# Editing a nanobody against a DUF4326 domain-containing protein

Target sequence: MKIVHCKKAPYDVYIGRPSKWGNPFTVADWGHGVAIAKYKSYVLDKLRSGEWTEDELVNELGGKTLGCWCHPKPCHGDVLKDVVNGIIFYKRLGMSYTKQIYKT

Starting nanobody (VHH, 121 residues): QVQLVESGGGLVQPGGSLRLSCAASGIIDDILAMGWYRQAPGKQRELVARSISETLTDYADSVKGRFTISRDNDKSTVYLQMNSLKPEDTAVYYCNIDVFYRRTGRVEESWGQGTQVTVSS

This is the structural model for those sequences.
């Protein structure tokens, strides 16, 4: 998976607002770091609830070039990349990334 | 094709510390996992510590609280800090990496040659 600036390079999937992948926690409301941290919890909650599925994330994002506004700065796209890579790792083992995250 | 270069093994007394390093080079797209396995004489190779993406870390129960894995994605390097070493930790330690390649859709696993860690009086 690769992240590019949506105005500077071609991409397969747009991940900014208002897309499905957009971060609902704005930098204006939360600051840059907190907005990304809240997005991570948001994505994990979507997986935990079943509103998003692991197969859906891999099929739509896996190996794709993602377009966002914040590249090359760290952004919510880095969260999506990390989650999808974790899902791919465990799927090869017949295991669920989501179950590993919430194992206590 | 990924090459792994390991360093940091050796002989140490019980209660001592060692730090293992493993640097990956070659064509590396998405690093799914990097970690350390070990094999003692007469035993099967076992997981020691593994960093999965940047979010999850697995440790063998026998090393929890004593060993710490860390990862530098910019250098494609994984480290294992081994503290409070015991004779039972004596083994050959192997670096391992799993890489996902967009072009093939495949995960490729690579292993280091291993480094000997010996904990003895």
């Amino acid at each position: 998976m690769k992240i590019v600036h949506c105005k500077k390079a071609p991409y397969d999937v747009y991940i900014g607002r208002p897309s499905k992948w957009g971060n609902p926690f704005t930098v204006a409301d939360w600051g840059h770091g907190v907005a990304i941290a809240k997005y991570k919890s948001y994505v994990l909650d979507k997986l935990r609830s079943g509103e998003w599925t692991e197969d859906e994330l891999v099929n739509e994002l896996g190996g794709k070039t993602l377009g966002c506004w914040c590249h090359p700065k760290p952004c919510h796209g880095d969260v999506l990349k990390d989650v999808v890579n974790g899902i791919i790792f465990y799927k090869r083992l017949g295991m669920s990334y989501t179950k590993q995250i919430y194992k206590t | 094709q990924v090459q792994l270069v390991e360093s940091g093994g050796g002989l140490v007394q019980p209660g001592g510390s060692l730090r293992l390093s493993c640097a990956a080079s070659g064509i590396i797209d998405d690093i799914l996992a990097m970690g350390w396995y070990r094999q003692a004489p007469g035993k099967q190779r076992e997981l020691v510590a593994r960093s999965i993406s940047e979010t999850l870390t697995d440790y063998a129960d026998s090393v929890k609280g004593r060993f710490t894995i860390s990862r530098d994605n910019d250098k494609s390097t994984v480290y294992l800090q081994m503290n409070s070493l015991k004779p039972e930790d004596t083994a050959v330690y192997y670096c391992n990496i799993d890489v996902f390649y967009r072009r093939t859709g495949r995960v490729e696993e690579s292993w280091g040659q291993g480094t000997q860690v010996t904990v003895s009086s």

The modelled site on this DUF4326 domain-containing protein was mostly helical, centered on the target stretch from D82 to R92. The nanobody's CDR1 lay against N85, I88 and F89, while CDR2 reached K40, D82, F89, Y90 and the area around Y97. CDR3 met I88, R92 and the loop around G63. Nanobody positions are numbered straight along the chain, not by an antibody scheme.

All structures and binding changes here were predicted, with none measured. Each mutant was compared with the parent sequence, meaning the best design up to that point.

## D30R

Checked D30R in silico; it looked like a large binder downgrade. In CDR1, D30 had hydrogen-bonded to the backbone of target M1 and rested against N85. The arginine mutant could not be placed reliably on the target. A short acidic side chain may suit this spot, with arginine too long or unfavorably charged.

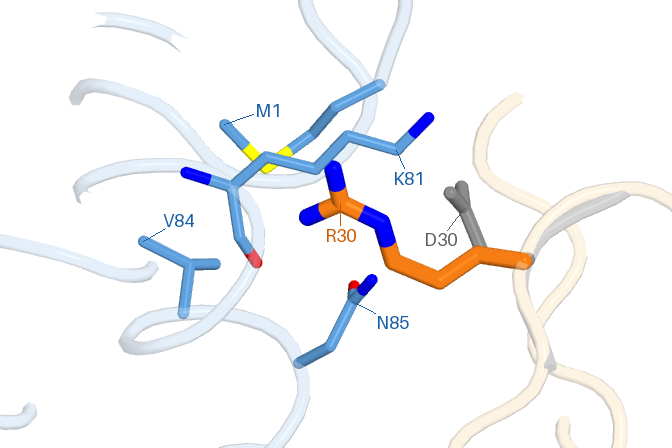
D30R laid onto the parent's pose near target M1, K81, V84 and N85, with the old side chain gray, the new one orange and target residues blue. Dashes in these pictures mark polar contacts in a single prediction; the text counts only contacts that most of the models share.

## L32I

Our calculations indicated that L32I disfavored complex formation. L32, also in CDR1, had nestled against target N85, I88 and F89. Isoleucine kept N85 and F89 but lost I88, and the binder's R102 lost its hydrogen bond to the backbone of target G63. The two residues are isomers, so shape was the likely issue: isoleucine branches closer to the backbone.

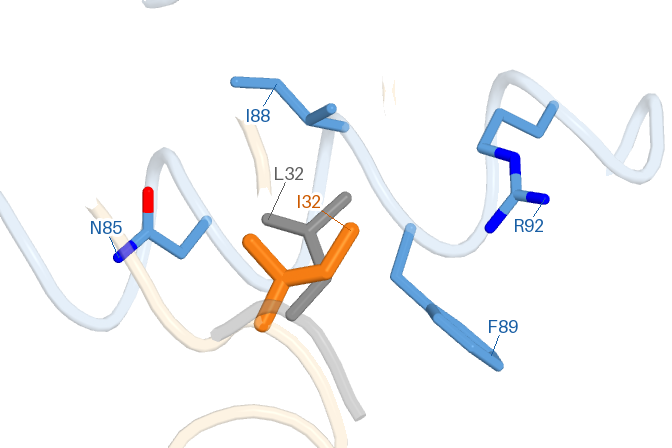
L32I beside target N85, I88, F89 and R92.

## L32V

Model output for L32V: impaired binding to the target. Valine still reached N85, I88 and F89, although the binder's R102 lost a hydrogen bond to target T65. Being shorter than leucine and branched like isoleucine, valine may have filled the space less well despite touching the same residues.

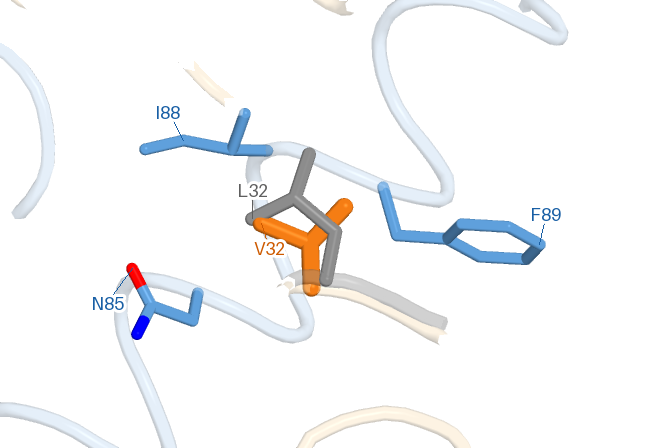
L32V beside target N85, I88 and F89.

## E54G

Checked E54G in silico; it looked like a binder upgrade. This CDR2 glutamate had hydrogen-bonded to target D82 only through its own main chain. Glycine made a backbone-to-backbone bond with D82 and added one from its backbone to target Y97. The neighbors adjusted too: binder S53 traded its earlier D82 contacts for a bond to that residue's backbone, and T55 let go of D82.

Glycine's flexibility probably let the loop settle closer, and removing a negative charge near an aspartate may also have helped. E54G was carried forward.

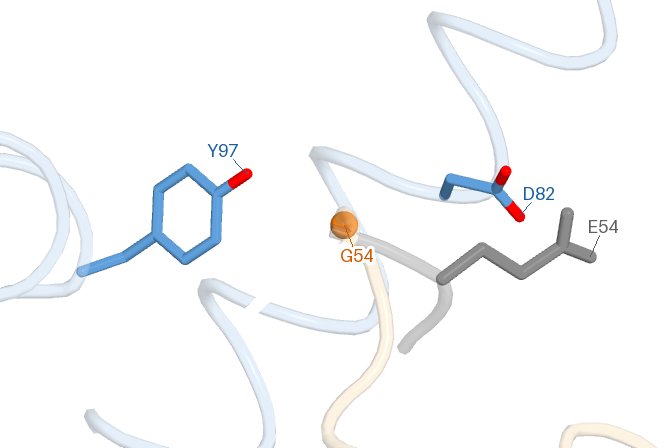
E54G near target D82 and Y97, with the old binder laid onto the new pose.

## T55S

Our calculations indicated that T55S favored complex formation. Threonine and serine at this CDR2 position both hydrogen-bonded to target K40, so the contacts did not explain the gain. Serine keeps the hydroxyl and drops a methyl group, which might have eased the fit. T55S joined E54G in the parent sequence.

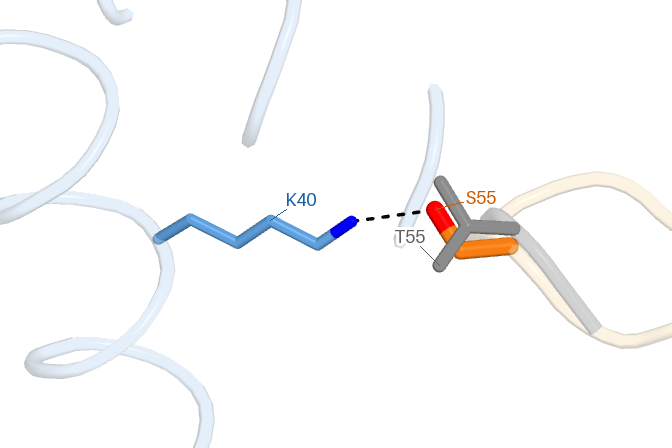
T55S beside target K40.

## L56E

Model output for L56E: severely impaired binding. L56 in CDR2 had been tucked among target Y90, Y97, Q100 and I101. Glutamate held no lasting contact with the target, and the nanobody adopted a different pose. Burying a charge among largely aromatic and aliphatic neighbors was presumably too costly.

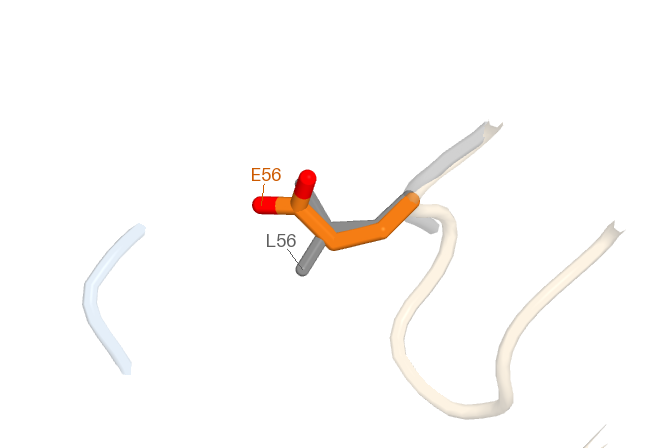
L56E with the old binder laid onto the new pose and no target residue close enough to draw.

## L32I again

Checked L32I in silico once more, now alongside E54G and T55S; it looked like a large downgrade. This time isoleucine retained all of leucine's partners, target N85, I88 and F89, so the contacts did not account for the drop. The earlier loss of I88 was therefore unlikely to be the whole story.

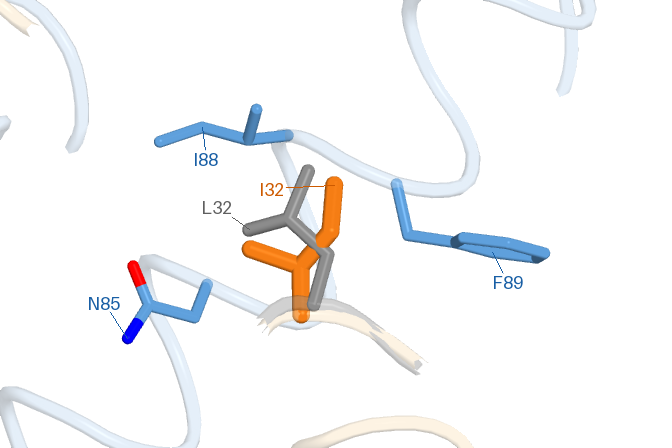
L32I beside target N85, I88 and F89.

## I52Q

Our calculations indicated that I52Q strongly disfavored complex formation. I52 in CDR2 had leaned on the rings of target F89 and Y90, and with glutamine no dependable binding geometry emerged. A polar amide was probably a poor replacement for hydrocarbon against that aromatic surface.

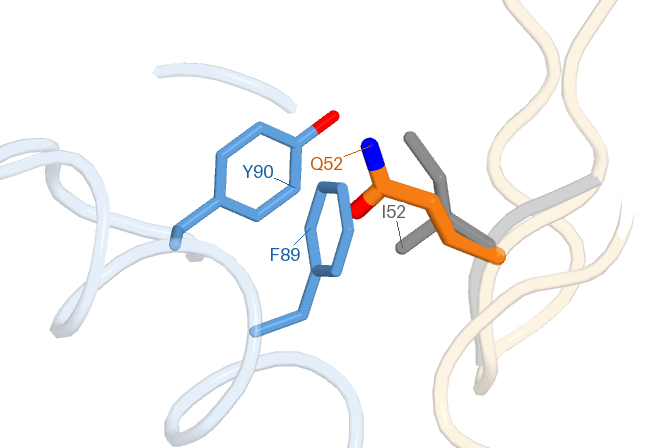
I52Q laid onto the parent's pose, beside target F89 and Y90.

## L32N

Model output for L32N: much weaker binding. Asparagine stayed against target N85 and F89 but lost I88. Elsewhere in the binder, D30 lost a hydrogen bond it had by then formed with N85, while F100 gained contact with target G63. Asparagine branches where leucine does but is polar, which suggested that this position needed hydrophobicity as well as shape.

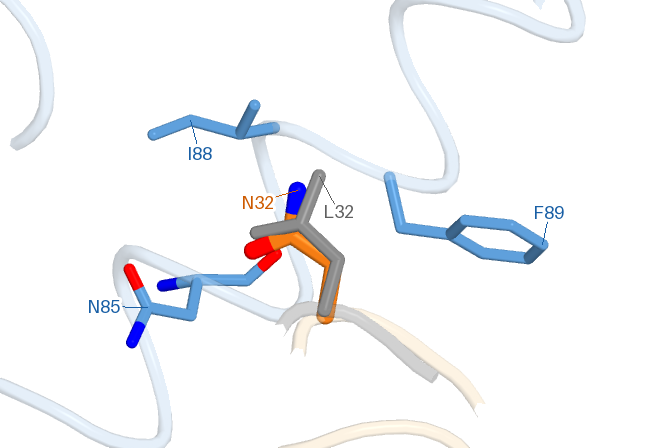
L32N beside target N85, I88 and F89.

## I52A

Checked I52A in silico; it looked like a major downgrade, and the mutant's position on the target was uncertain. Alanine is nonpolar, but its lone methyl could hardly cover F89 and Y90 as isoleucine had. Taken with glutamine, this pointed to a need for hydrophobic bulk.

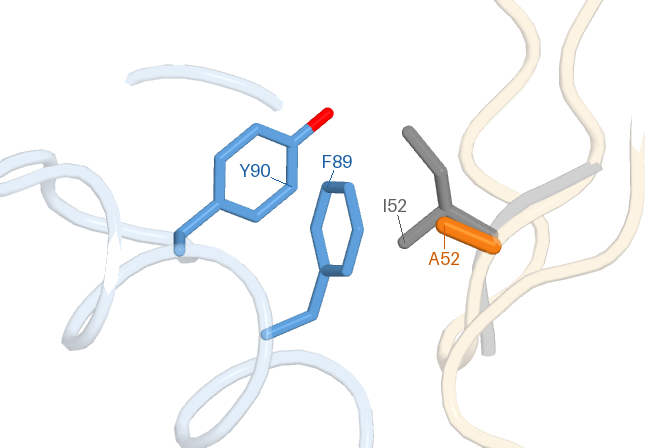
I52A laid onto the parent's pose, beside target F89 and Y90.

## S53R

Our calculations indicated that S53R heavily disfavored complex formation. S53 in CDR2 had hydrogen-bonded to the backbone of target D82 and sat against N85. Arginine formed no salt bridge with D82; the nanobody docked differently, leaving R53 against target P18. The original spot likely had room only for a small side chain.

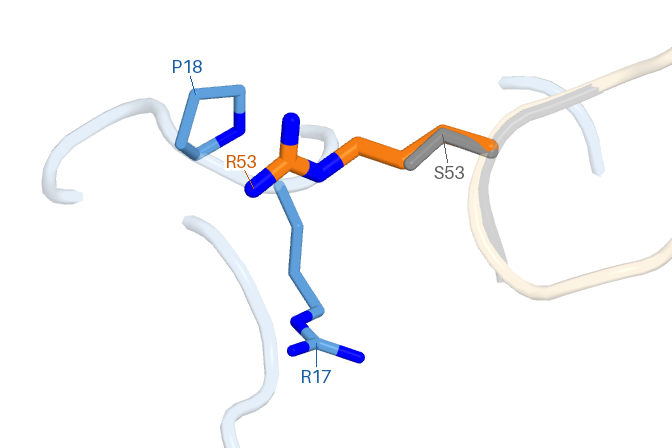
S53R near target R17 and P18, with the old binder laid onto the new pose.

## R102M

Model output for R102M: greatly impaired binding. In the parent sequence, this CDR3 arginine lay against target G63 and hydrogen-bonded to its backbone, but also sat near the like charge of K64. Methionine gave no trustworthy model of the complex. It removed the charge, but perhaps left a long, greasy side chain beside a polar loop with no way to make that bond.

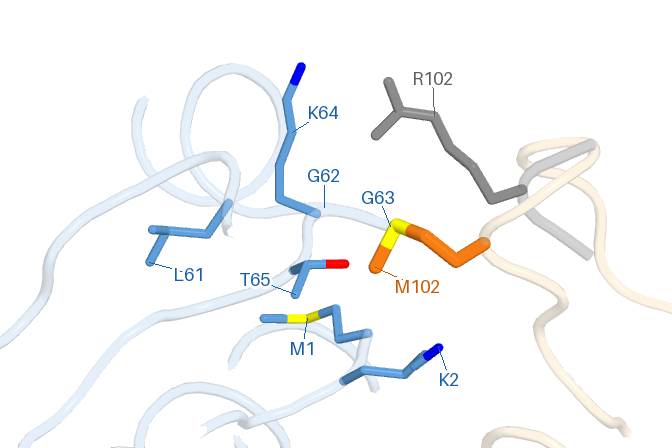
R102M laid onto the parent's pose, near target M1, K2 and L61 through T65.

## I52R

Checked I52R in silico; it looked like a steep downgrade. The pose changed, and arginine ended up against target W69 instead of F89 and Y90. As with glutamine and alanine, the likely cause was the loss of a good hydrophobic fit to those rings.

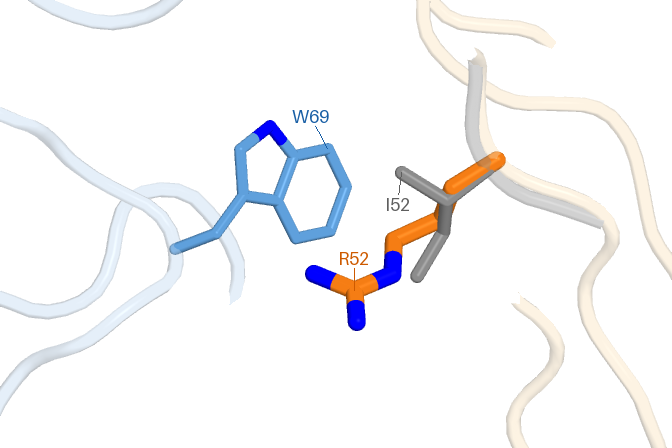
I52R beside target W69, with the old binder laid onto the new pose.

## L32P

Our calculations indicated that L32P sharply disfavored complex formation, leaving no well-defined bound arrangement. Proline lacks leucine's reach toward target N85, I88 and F89. It also restricts the backbone and removes an amide hydrogen, so it may have distorted CDR1.

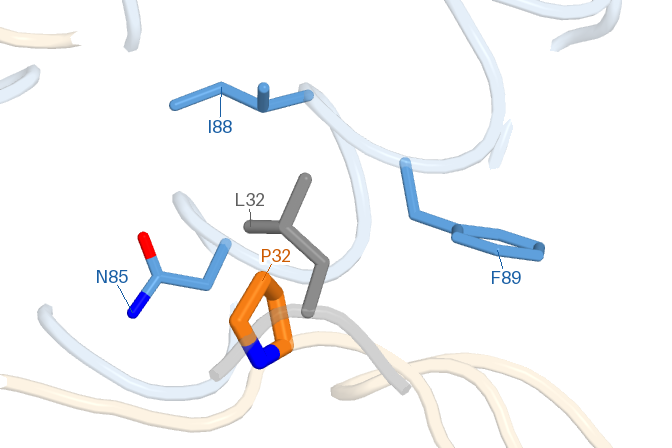
L32P laid onto the parent's pose, beside target N85, I88 and F89.

## V107L

Model output for V107L: impaired binding. Both valine and leucine at this CDR3 position rested against target R92, so the contacts offered no clear explanation. The larger side chain found no new partner, and the compact valine may simply have fitted better.

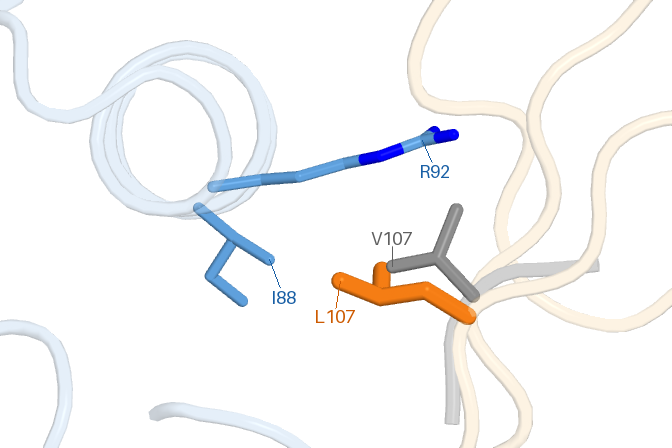
V107L near target I88 and R92.

## L56T

Checked L56T in silico; it looked like a large downgrade, with no convincing placement on the target. Threonine is shorter and more polar than leucine and probably could not fill the space among target Y90, Y97, Q100 and I101. Since it is uncharged, the trouble at this position seemed to go beyond glutamate's charge to the loss of hydrophobic packing.

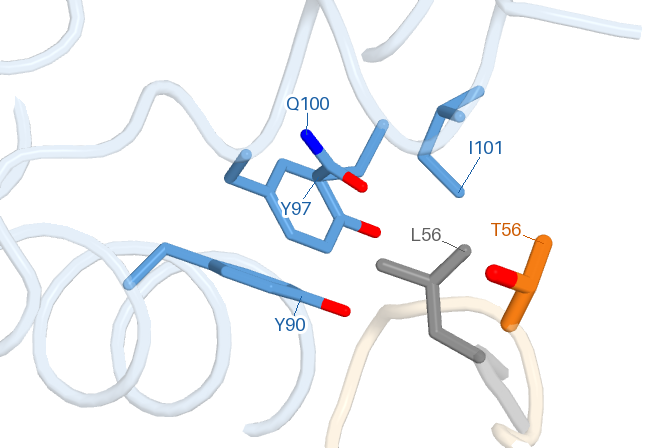
L56T laid onto the parent's pose, among target Y90, Y97, Q100 and I101.

## R102G

Our calculations indicated that R102G favored complex formation. Glycine only grazed target G63, giving up arginine's hydrogen bond and packing along with its closeness to the positive K64.

Charge relief alone could not explain this, because methionine had also removed the charge and fared far worse. Nor, it now seemed, was the hydrogen bond essential. One reading that fits both mutants is that a long side chain was a burden here, which arginine partly offset with polar contacts and methionine could not. Glycine may also have loosened CDR3 usefully. R102G was carried forward.

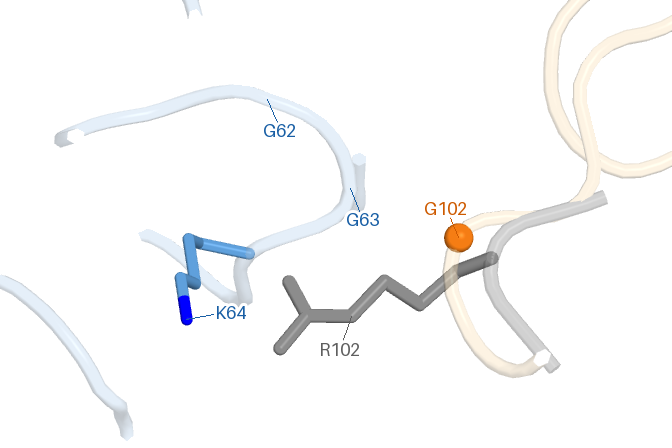
R102G beside target G62, G63 and K64.

## D58E

Model output for D58E: essentially unaltered binding. D58 in CDR2 had only brushed target Y90. The longer glutamate reached it with a hydrogen bond, but binder S53 lost its bond to the backbone of target D82. The gain and loss may have cancelled out, and the parent sequence kept D58.

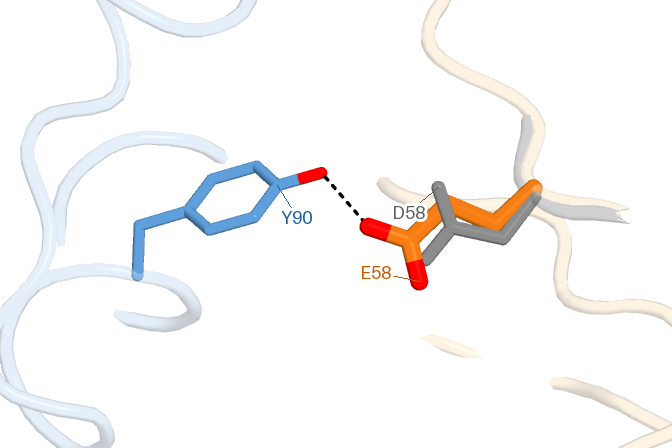
D58E beside target Y90.

## A33W

Checked A33W in silico; it looked like a severe downgrade. A33 in CDR1 had sat directly against target F89, and the tryptophan mutant yielded no reliable complex. Aromatic rings can pair well, but a space that suited a methyl group probably had no room for an indole.

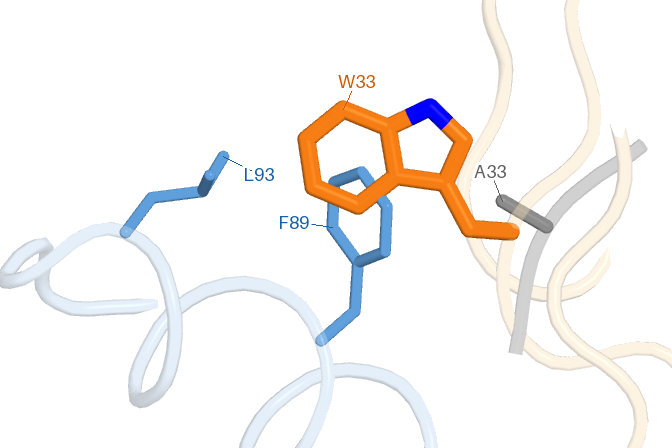
A33W laid onto the parent's pose, near target F89 and L93.

## The resulting design

The best design overall combined E54G, T55S and R102G. It was predicted to bind far better than the starting nanobody, with a confidently modelled interface.

Final sequence: QVQLVESGGGLVQPGGSLRLSCAASGIIDDILAMGWYRQAPGKQRELVARSISGSLTDYADSVKGRFTISRDNDKSTVYLQMNSLKPEDTAVYYCNIDVFYGRTGRVEESWGQGTQVTVSS

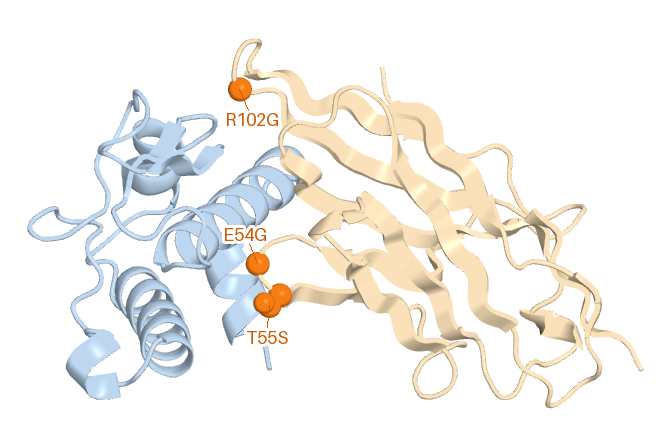
The whole final complex, with the target pale blue, the binder pale orange and the side chains that differ from the start as orange spheres.

## What this target wants from a binder

The predictions favored a closely fitted hydrophobic core on the target's helical surface. Binder L32 covered N85, I88 and F89, I52 covered F89 and Y90, and L56 sat among Y90, Y97, Q100 and I101. Every replacement tried at these positions weakened predicted binding, even isoleucine for L32. Alanine was preferred to tryptophan at 33, against F89, and valine to leucine at 107, against R92. Binder R50 and F100 also contacted F89 and I88, respectively, but were never varied.

Around that core, the models favored small residues and bonds to the target's backbone: D30 at M1 and N85, S53 and G54 at D82, and S55 offering a hydroxyl to K40. Beside the target's G63 and K64, glycine at 102 did better than either long side chain.

The predictions argued against polar, charged or undersized residues in the core, proline at 32, and bulky ones at 30, 33 or 53. Added contacts were a poor guide on their own: a new hydrogen bond at 58 brought no net gain, while every retained edit made a side chain smaller.